# Reading the interface between a minibinder and a DinB-like protein

The target is a bacterial DinB-like domain-containing protein: MLRHTLATLAYRGNKALQGAPPEFATYEAGRTPGQILAHICDLFDWALQLADGKHVWRDSTPQKWNADVARFFAGLEAFDQRLASGEPLGVEAERLFQGPVADALTHVGQIAMLRRMAGCPIPGENYFVAKIETGRVGADQAAPVREF

The starting binder has 64 residues: DEELEERAKKLRNDEEFLKEFFRRLFKQNGIPSKYVGQSRALQSYVNSMSDEELKDLIRETLFQ

This is the structural model for those sequences.
Amino acid sequence: MLRHTLATLAYRGNKALQGAPPEFATYEAGRTPGQILAHICDLFDWALQLADGKHVWRDSTPQKWNADVARFFAGLEAFDQRLASGEPLGVEAERLFQGPVADALTHVGQIAMLRRMAGCPIPGENYFVAKIETGRVGADQAAPVREF
Amino acid sequence: DEELEERAKKLRNDEEFLKEFFRRLFKQNGIPSKYVGQSRALQSYVNSMSDEELKDLIRETLFQ
């Protein structure tokens, strides 16, 4: 269950993060997209620590957009691989969803909204029929099945 | 620039170079070193980038 949610994050995150114009990361909206993306990456680092039974949180300084997009995918994959390893979790899986994963999903939605506000929207999509596959957490997501 | 072009080719094709790039992406973070390794997701993102985007990424990460 949780690993499929990470694949959903990869699919939706890939769509929201890719193709943004160079200036998007610093778009002024209270919190910039770059700040939100760095925070998502911090959530994946935190989730890895929680899976190992440790509570380690660090606010990173945003890197350039494409560096933090690379960090997004690398960190998400590390977390997915940790879950796939079969090693016992140091916290309940529900807590991993409730905290870092649900937060990351919310923030991907905020980035998608900021794309629209900044004039570089992503198309709407019926994610219920999207080809989201457990273990597929990279930028190589399938094309949308039904886009609007 | 020839050096950026060479590094871009290595980033797309050389596993050890990609692993070093991964390490640099997280150098300010507390991620345990056991999670720094071969990354298929990072490789796929690098391969999705245009050459100009990849050169910019290398410039920002490997030369700072």

The site centers on the target helix from N66 to Q81, where alanines A67, A70, A74 and A78 offer a low, nonpolar surface. Binder residues L25, F26, Y35, A41, L42 and Y45 lie along this helix, while the binder's S44 and S48 reach neighboring target loops. All structures and binding effects here are computed predictions, not experimental findings. Each variant is compared with the incumbent, the best design so far.

## Variant 1

Is a binder with Y to P at position 35, R to M at 40, L to S at 57 and E to T at 60 going to bind worse? Yes, it is predicted to bind far worse.

In the incumbent, Y35 rests on target L48 and A78, L57 on N66 and A67, and E60 on K64, while the backbone of R40 hydrogen-bonds to target E77. The variant has no reliable placement. Proline may disturb its helix and serine offers little nonpolar surface, but neither can be singled out.

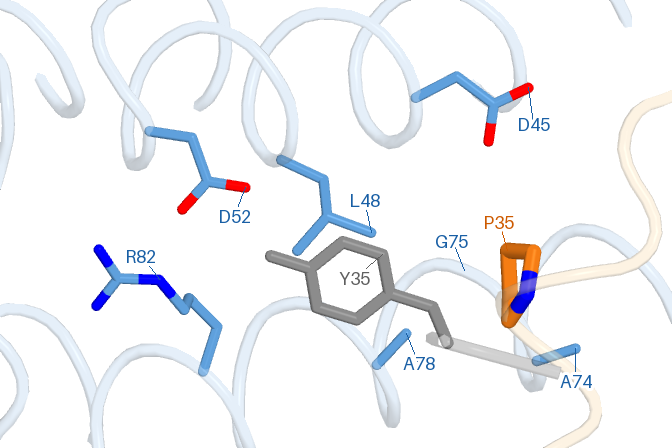
Y to P at position 35, with the old side chain gray, the new one orange and target residues, including L48 and A78, blue. Here and below, any dashes link polar atoms that lie close in one sampled model; some don't hold up in repeat predictions, and the text doesn't count them.

## Variant 2

With G to D at position 30, A to M at 41, L to N at 42 and E to Q at 60, does the binder still hold on as well? No, its predicted hold is much weaker.

Binder A41 sits against target F73 and E77, and binder L42 covers A70 and A74. G30 and E60 lie by target R58 and K64. No dependable complex emerges after the mutations, perhaps because methionine crowds a tight spot and asparagine puts a polar amide over methyl groups.

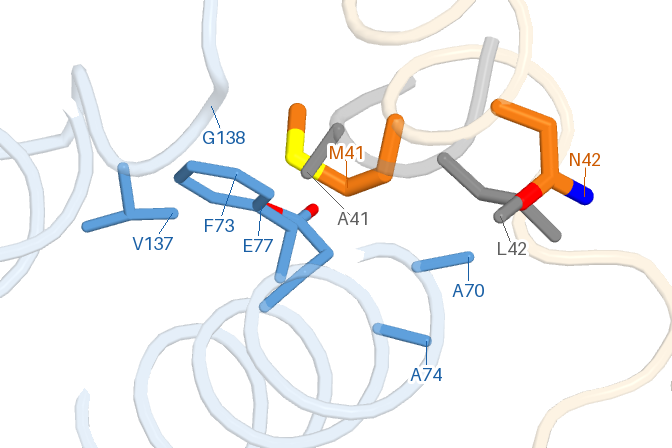
A to M at position 41 and L to N at 42, with target A70, F73, A74 and E77.

## Variant 3

Would you call L to E at position 25, with S to A at 48, a gain or a loss? Seemingly a large loss in predicted binding.

L25 originally leans on target A67, and S48 hydrogen-bonds to target Q18. The variant's position is uncertain, so we can only infer the cause: glutamate brings charge to a nonpolar contact, and alanine has no hydroxyl to offer Q18.

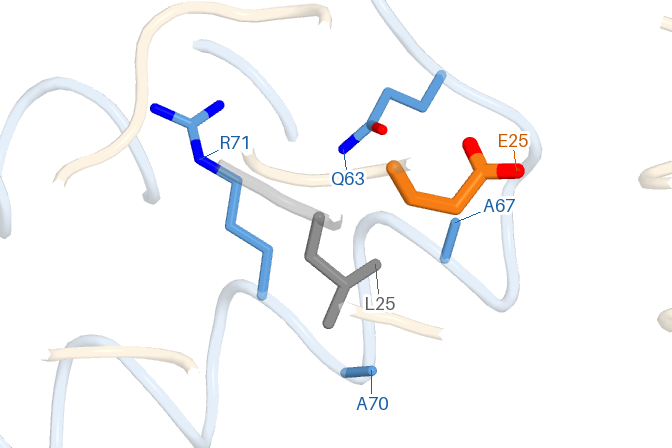
L to E at position 25, with target Q63, A67, A70 and R71.

## Variant 4

Should we prioritize L to P at position 25 with A to R at 41? No, deprioritize it; predicted binding falls steeply.

The incumbent uses L25 against target A67 and A41 against F73 and E77, whereas the variant finds no convincing fit. Proline lacks the backbone hydrogen that a helix needs, and arginine may be too long for alanine's place. Either could suffice.

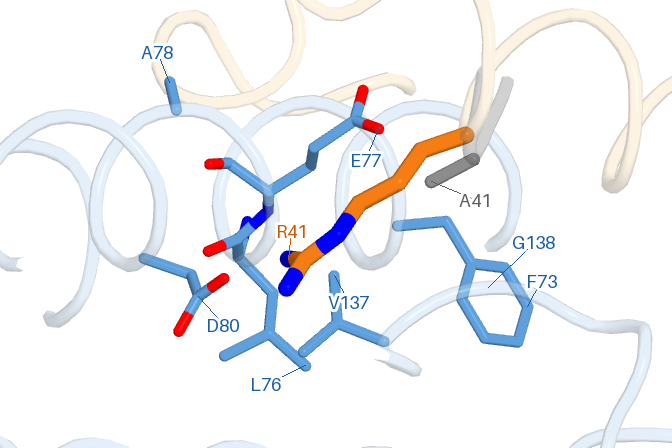
A to R at position 41, overlaid on the incumbent's pose, with target F73, E77 and D80.

## Variant 5

Is binding preserved with F to L at position 26 and R to V at 40? No, it is predicted to be greatly reduced.

The F26 ring spans target R71 and A74, and the variant cannot be placed with confidence. Leucine may cover that surface less well. R40 bonds to target E77 through its backbone, which valine could also do, although valine's branching is less favorable in a helix.

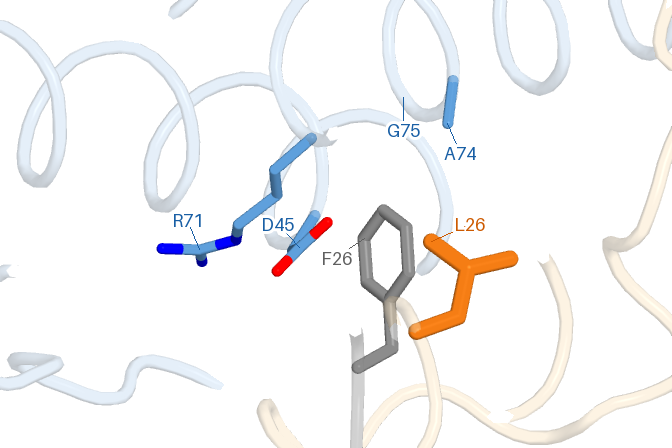
F to L at position 26, with target D45, R71, A74 and G75.

## Variant 6

Plainly, does Q to Y at position 38, with D to E at 56, help or harm? It helps predicted binding, and this variant becomes the incumbent.

Q38, in a binder loop, only grazes target E77. Tyrosine lies across A74, E77, A78 and Q81, and nearby binder Y35 gains a hydrogen bond to target D45 and packing on A74 and G75. A broad ring suits a surface of short side chains. Position 56 makes no lasting contact before or after, so tyrosine is the likelier cause, though it is not tested alone.

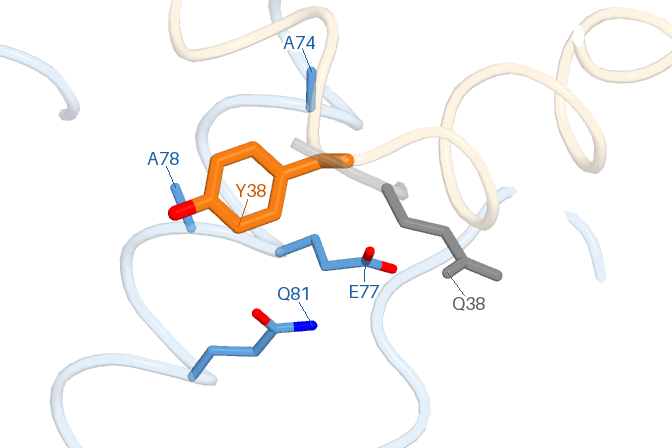
Q to Y at position 38, with target A74, E77, A78 and Q81.

## Variant 7

Is the variant with L to V at position 42 and M to R at 49 going to bind worse? Yes, much worse, according to the prediction.

L42 covers target A70 and A74, but the shorter valine just brushes A74. M49 rests on target N66, whereas arginine merely skims Q18. Binder Y45 and S48 also lose their contacts with Q18. New bonds elsewhere, such as binder S44 to target D140, apparently cannot offset the thinner packing.

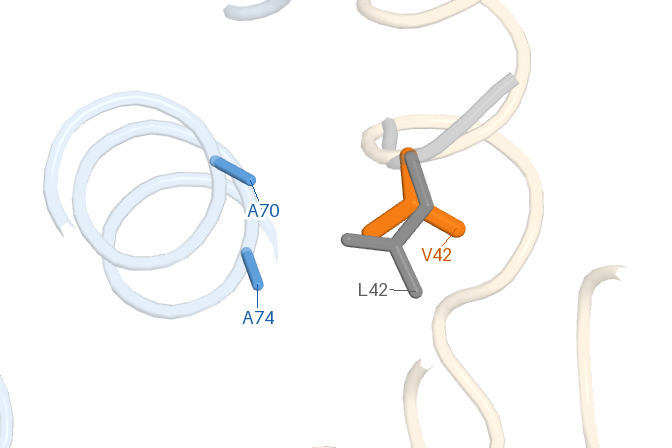
L to V at position 42, with target A70 and A74.

## Variant 8

Does the binder hold on as well with S to N at position 48 and E to S at 60? No, it is expected to hold on far less well.

The hydrogen bond from S48 to target Q18 disappears, leaving asparagine in faint contact with A139 and D140. Serine at 60 scarcely reaches target K64, where glutamate had packed. Length and geometry seem to matter even when one polar residue replaces another.

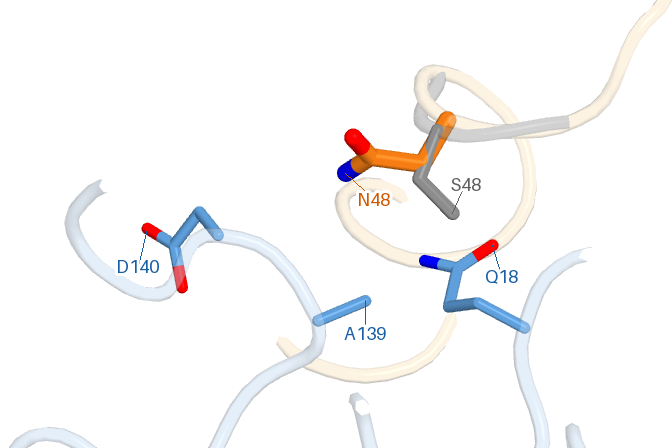
S to N at position 48, with target Q18, A139 and D140.

## Variant 9

In your view, are I to W at position 31, Y to S at 38, A to W at 41 and L to D at 57 a gain or a loss? Seemingly a heavy loss in modelled binding.

Beforehand, I31 meets target Q63 and R71, Y38 covers the patch around A78, A41 fits against F73, and L57 touches N66 and A67. Afterward there is no trustworthy arrangement. Crowding by tryptophan, removal of the tyrosine ring and a charge near target A67 could each contribute.

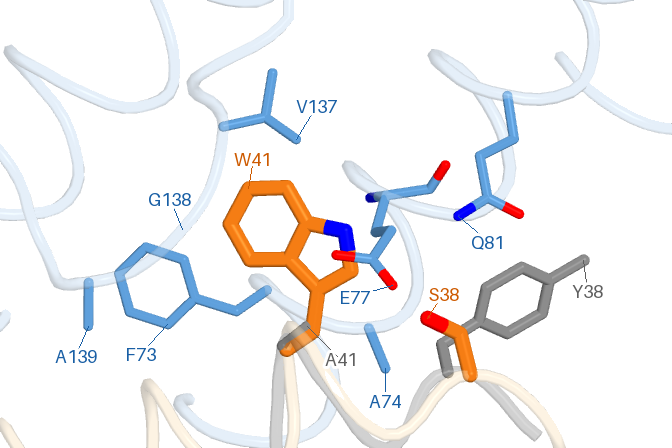
A to W at position 41 and Y to S at 38, overlaid on the incumbent's pose, with target F73, E77 and Q81.

## Variant 10

Should we prioritize L to Y at position 25, Y to I at 45, E to V at 53 and E to D at 60? There is no particular reason to; predicted binding is about unchanged, and the incumbent stays.

Isoleucine at 45 keeps target A70 and F73 but gives up Q18, V69, A139 and the hydrogen bond to N66. Meanwhile, tyrosine at 25 keeps target A67, bonds to its backbone and adds packing on N66. Position 53 loses its glancing contacts, and position 60 leaves target K64. The gains and losses may simply cancel.

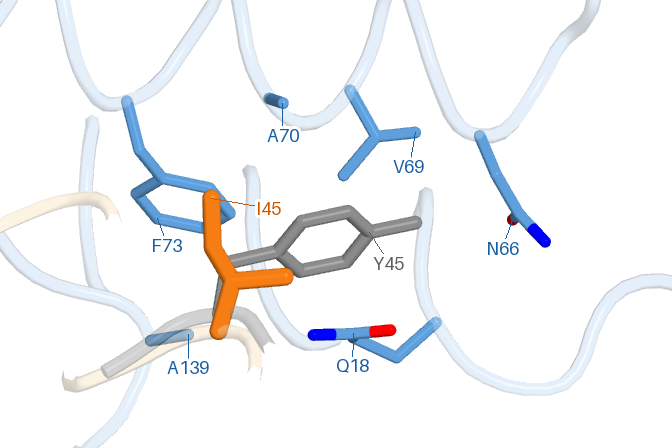
Y to I at position 45, with target Q18, N66, A70 and F73.

## Variant 11

Is binding preserved with F to M at position 22 and Y to E at 45? No, computed binding drops sharply.

F22 rests on target A70, while Y45 lies against V69, A70 and F73 and bonds to N66. Without these rings, no credible complex is predicted. Glutamate is probably costly to bury on so nonpolar a patch, and flexible methionine may add to the loss.

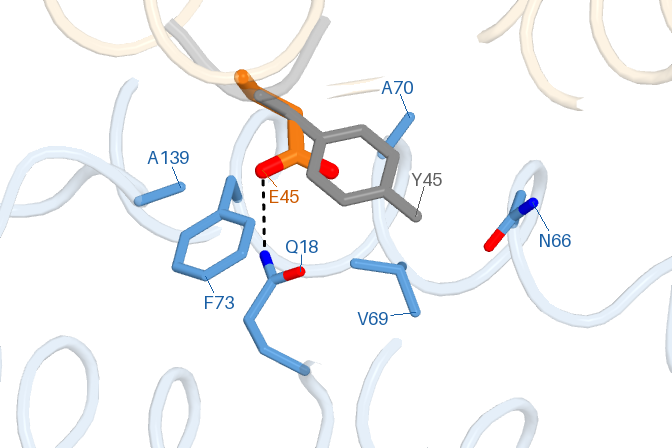
Y to E at position 45, with target N66, V69, A70 and F73.

## Variant 12

Put simply, does N to I at position 29, with Y to N at 45, help or harm? It harms predicted binding severely.

N29 hydrogen-bonds to target Q63, which an isoleucine side chain cannot do. Asparagine at 45 is probably too short and polar to replace tyrosine over target V69, A70 and F73. Both explanations are inferences, since the variant's placement is unresolved.

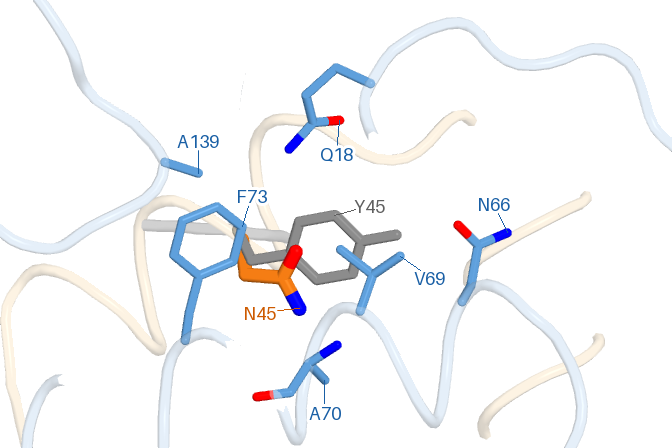
Y to N at position 45, with target N66, V69, A70 and F73.

## Variant 13

Will F to W at position 26, with P to Y at 32, make the binder bind worse? Yes, it is predicted to bind worse.

Tryptophan retains phenylalanine's contact with target R71, adds A70 and bonds to the backbone of A67. P32 brushes target R58, while tyrosine there finds no regular partner. These contacts do not explain the decline; losing proline might loosen the binder's loop.

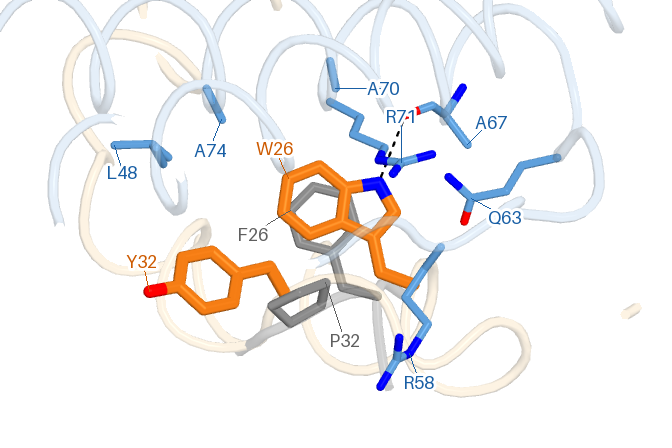
F to W at position 26 and P to Y at 32, with target R58, A67, A70 and R71.

## Variant 14

With E to K at position 2, K to R at 9, E to P at 15 and S to E at 33, does the binder still hold on as well? Yes, and even better in the prediction, making this the new incumbent.

None of these positions touches the target consistently, before or after, yet the binder shifts. Its F22 moves from target A70 to A74, its L25 gains A70 and a backbone hydrogen bond to Q63, and its N29 leaves Q63. The effect appears indirect, and the contacts do not identify the mutation responsible.

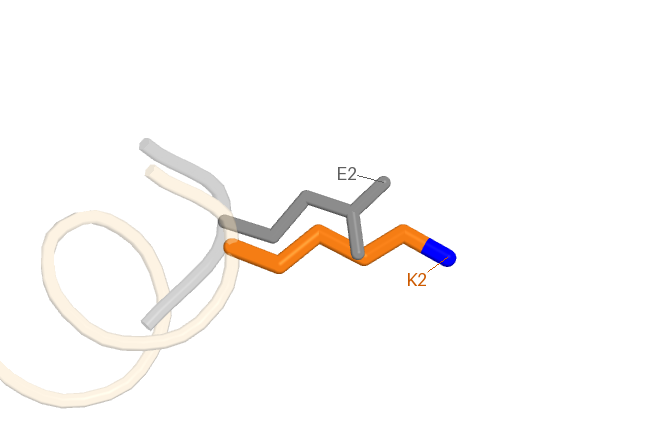
E to K at position 2, with the old binder overlaid on the new pose and no target residue close enough to draw.

## Variant 15

Would you judge F to L at position 26, N to S at 29, I to E at 31 and E to D at 60 a gain or a loss? Seemingly a major loss in computed binding.

In the shifted incumbent, N29 hydrogen-bonds to target D42, D45 and R58; serine bonds to R71 instead. Leucine at 26 keeps target R71 and A74 but loses D45 and G75. Glutamate at 31 abandons isoleucine's packing on target L48, while position 60 still meets K64. The losses from 26 to 31 are thus the likelier explanation.

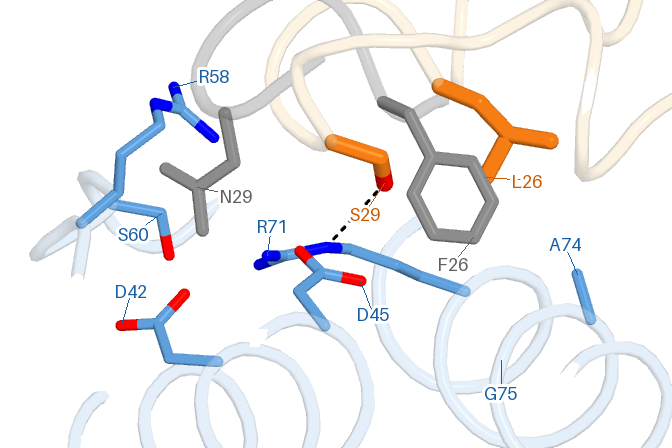
N to S at position 29 and F to L at 26, with target D42, D45, R58 and R71.

## Variant 16

Should we prioritize D to S at position 1 with R to L at 7? Yes, prioritize it; predicted binding rises, and it becomes the incumbent.

Neither position has a steady target partner in either form. The binder shifts again: F22 returns to target A70, F26 joins it and N29 regains Q63, while L25 gives up A70 and its bond to Q63. The mutations might alter how the binder's first helix settles, but the contacts leave the cause open.

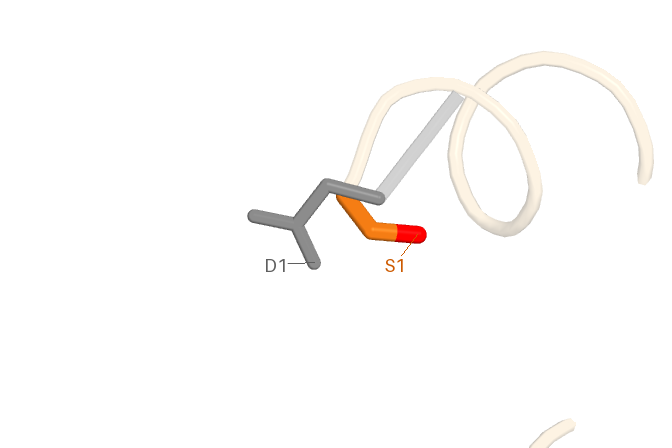
D to S at position 1, with the old binder overlaid on the new pose and no target residue close enough to draw.

## Variant 17

Is binding preserved with Q to H at position 28 and Y to I at 45? No, predicted binding is reduced.

Histidine loses glutamine's faint touch on target Q63. Isoleucine again keeps target A70 and F73 while surrendering Q18, N66, V69 and A139. Binder S44 picks up A139 and binder L57 picks up N66, apparently without making up the difference. Variant 10 may have tolerated isoleucine because its other mutations compensated.

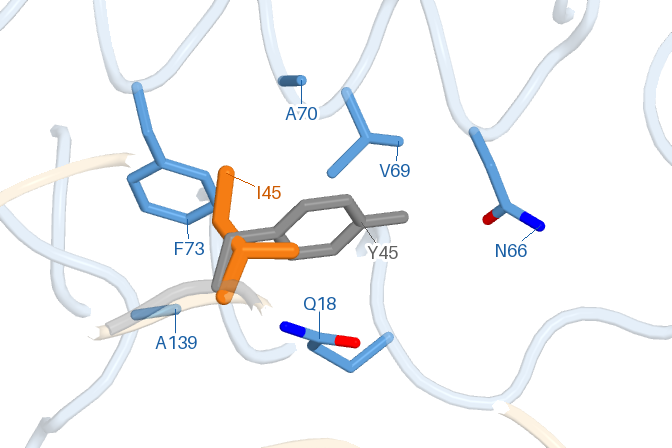
Y to I at position 45, with target Q18, N66, V69, A70, F73 and A139.

## What this target wants

The best design is variant 16, which carries forward the mutations of variants 6 and 14 and is predicted to bind far better than the start, with a confidently modelled interface.

Its sequence is: SKELEELARKLRNDPEFLKEFFRRLFKQNGIPEKYVGYSRALQSYVNSMSDEELKELIRETLFQ

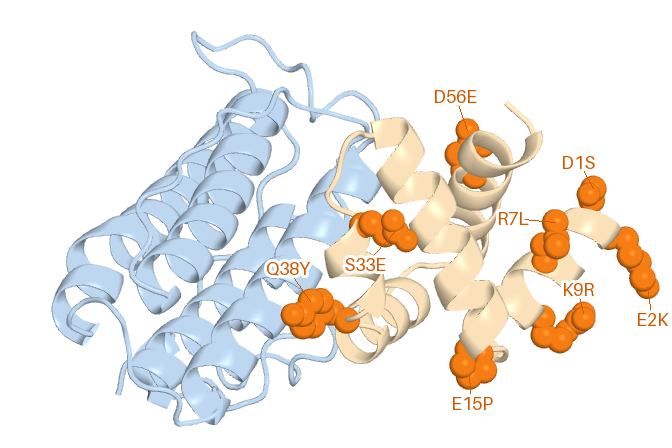
The final complex, with the target pale blue, the binder pale orange and side chains that differ from the start as orange spheres.

The predictions favor broad nonpolar side chains over the target's alanine-rich helix. Binder F22 and F26 cover A70, binder L25 and I31 cover A67, and binder Y35 and Y38 share A74. Tyrosine suits places where a ring can pack beside a polar partner, as Y35 does with target D45 and Y45 with target N66. The predictions also favor a small alanine at 41, against target F73 and E77, and well-placed polar groups at the edges: N29 bonding to the backbone of target K64, S44 beside D140 and S48 bonding to Q18.

They argue against bulk at 41, proline at helical positions 25 and 35, shorter or polar replacements for L42 and L57, and giving up the rings at 26, 38 and 45. Every variant combines mutations, so these preferences remain inferences. Positions away from the interface also deserve attention, since changes there can accompany a shifted pose and better predicted binding.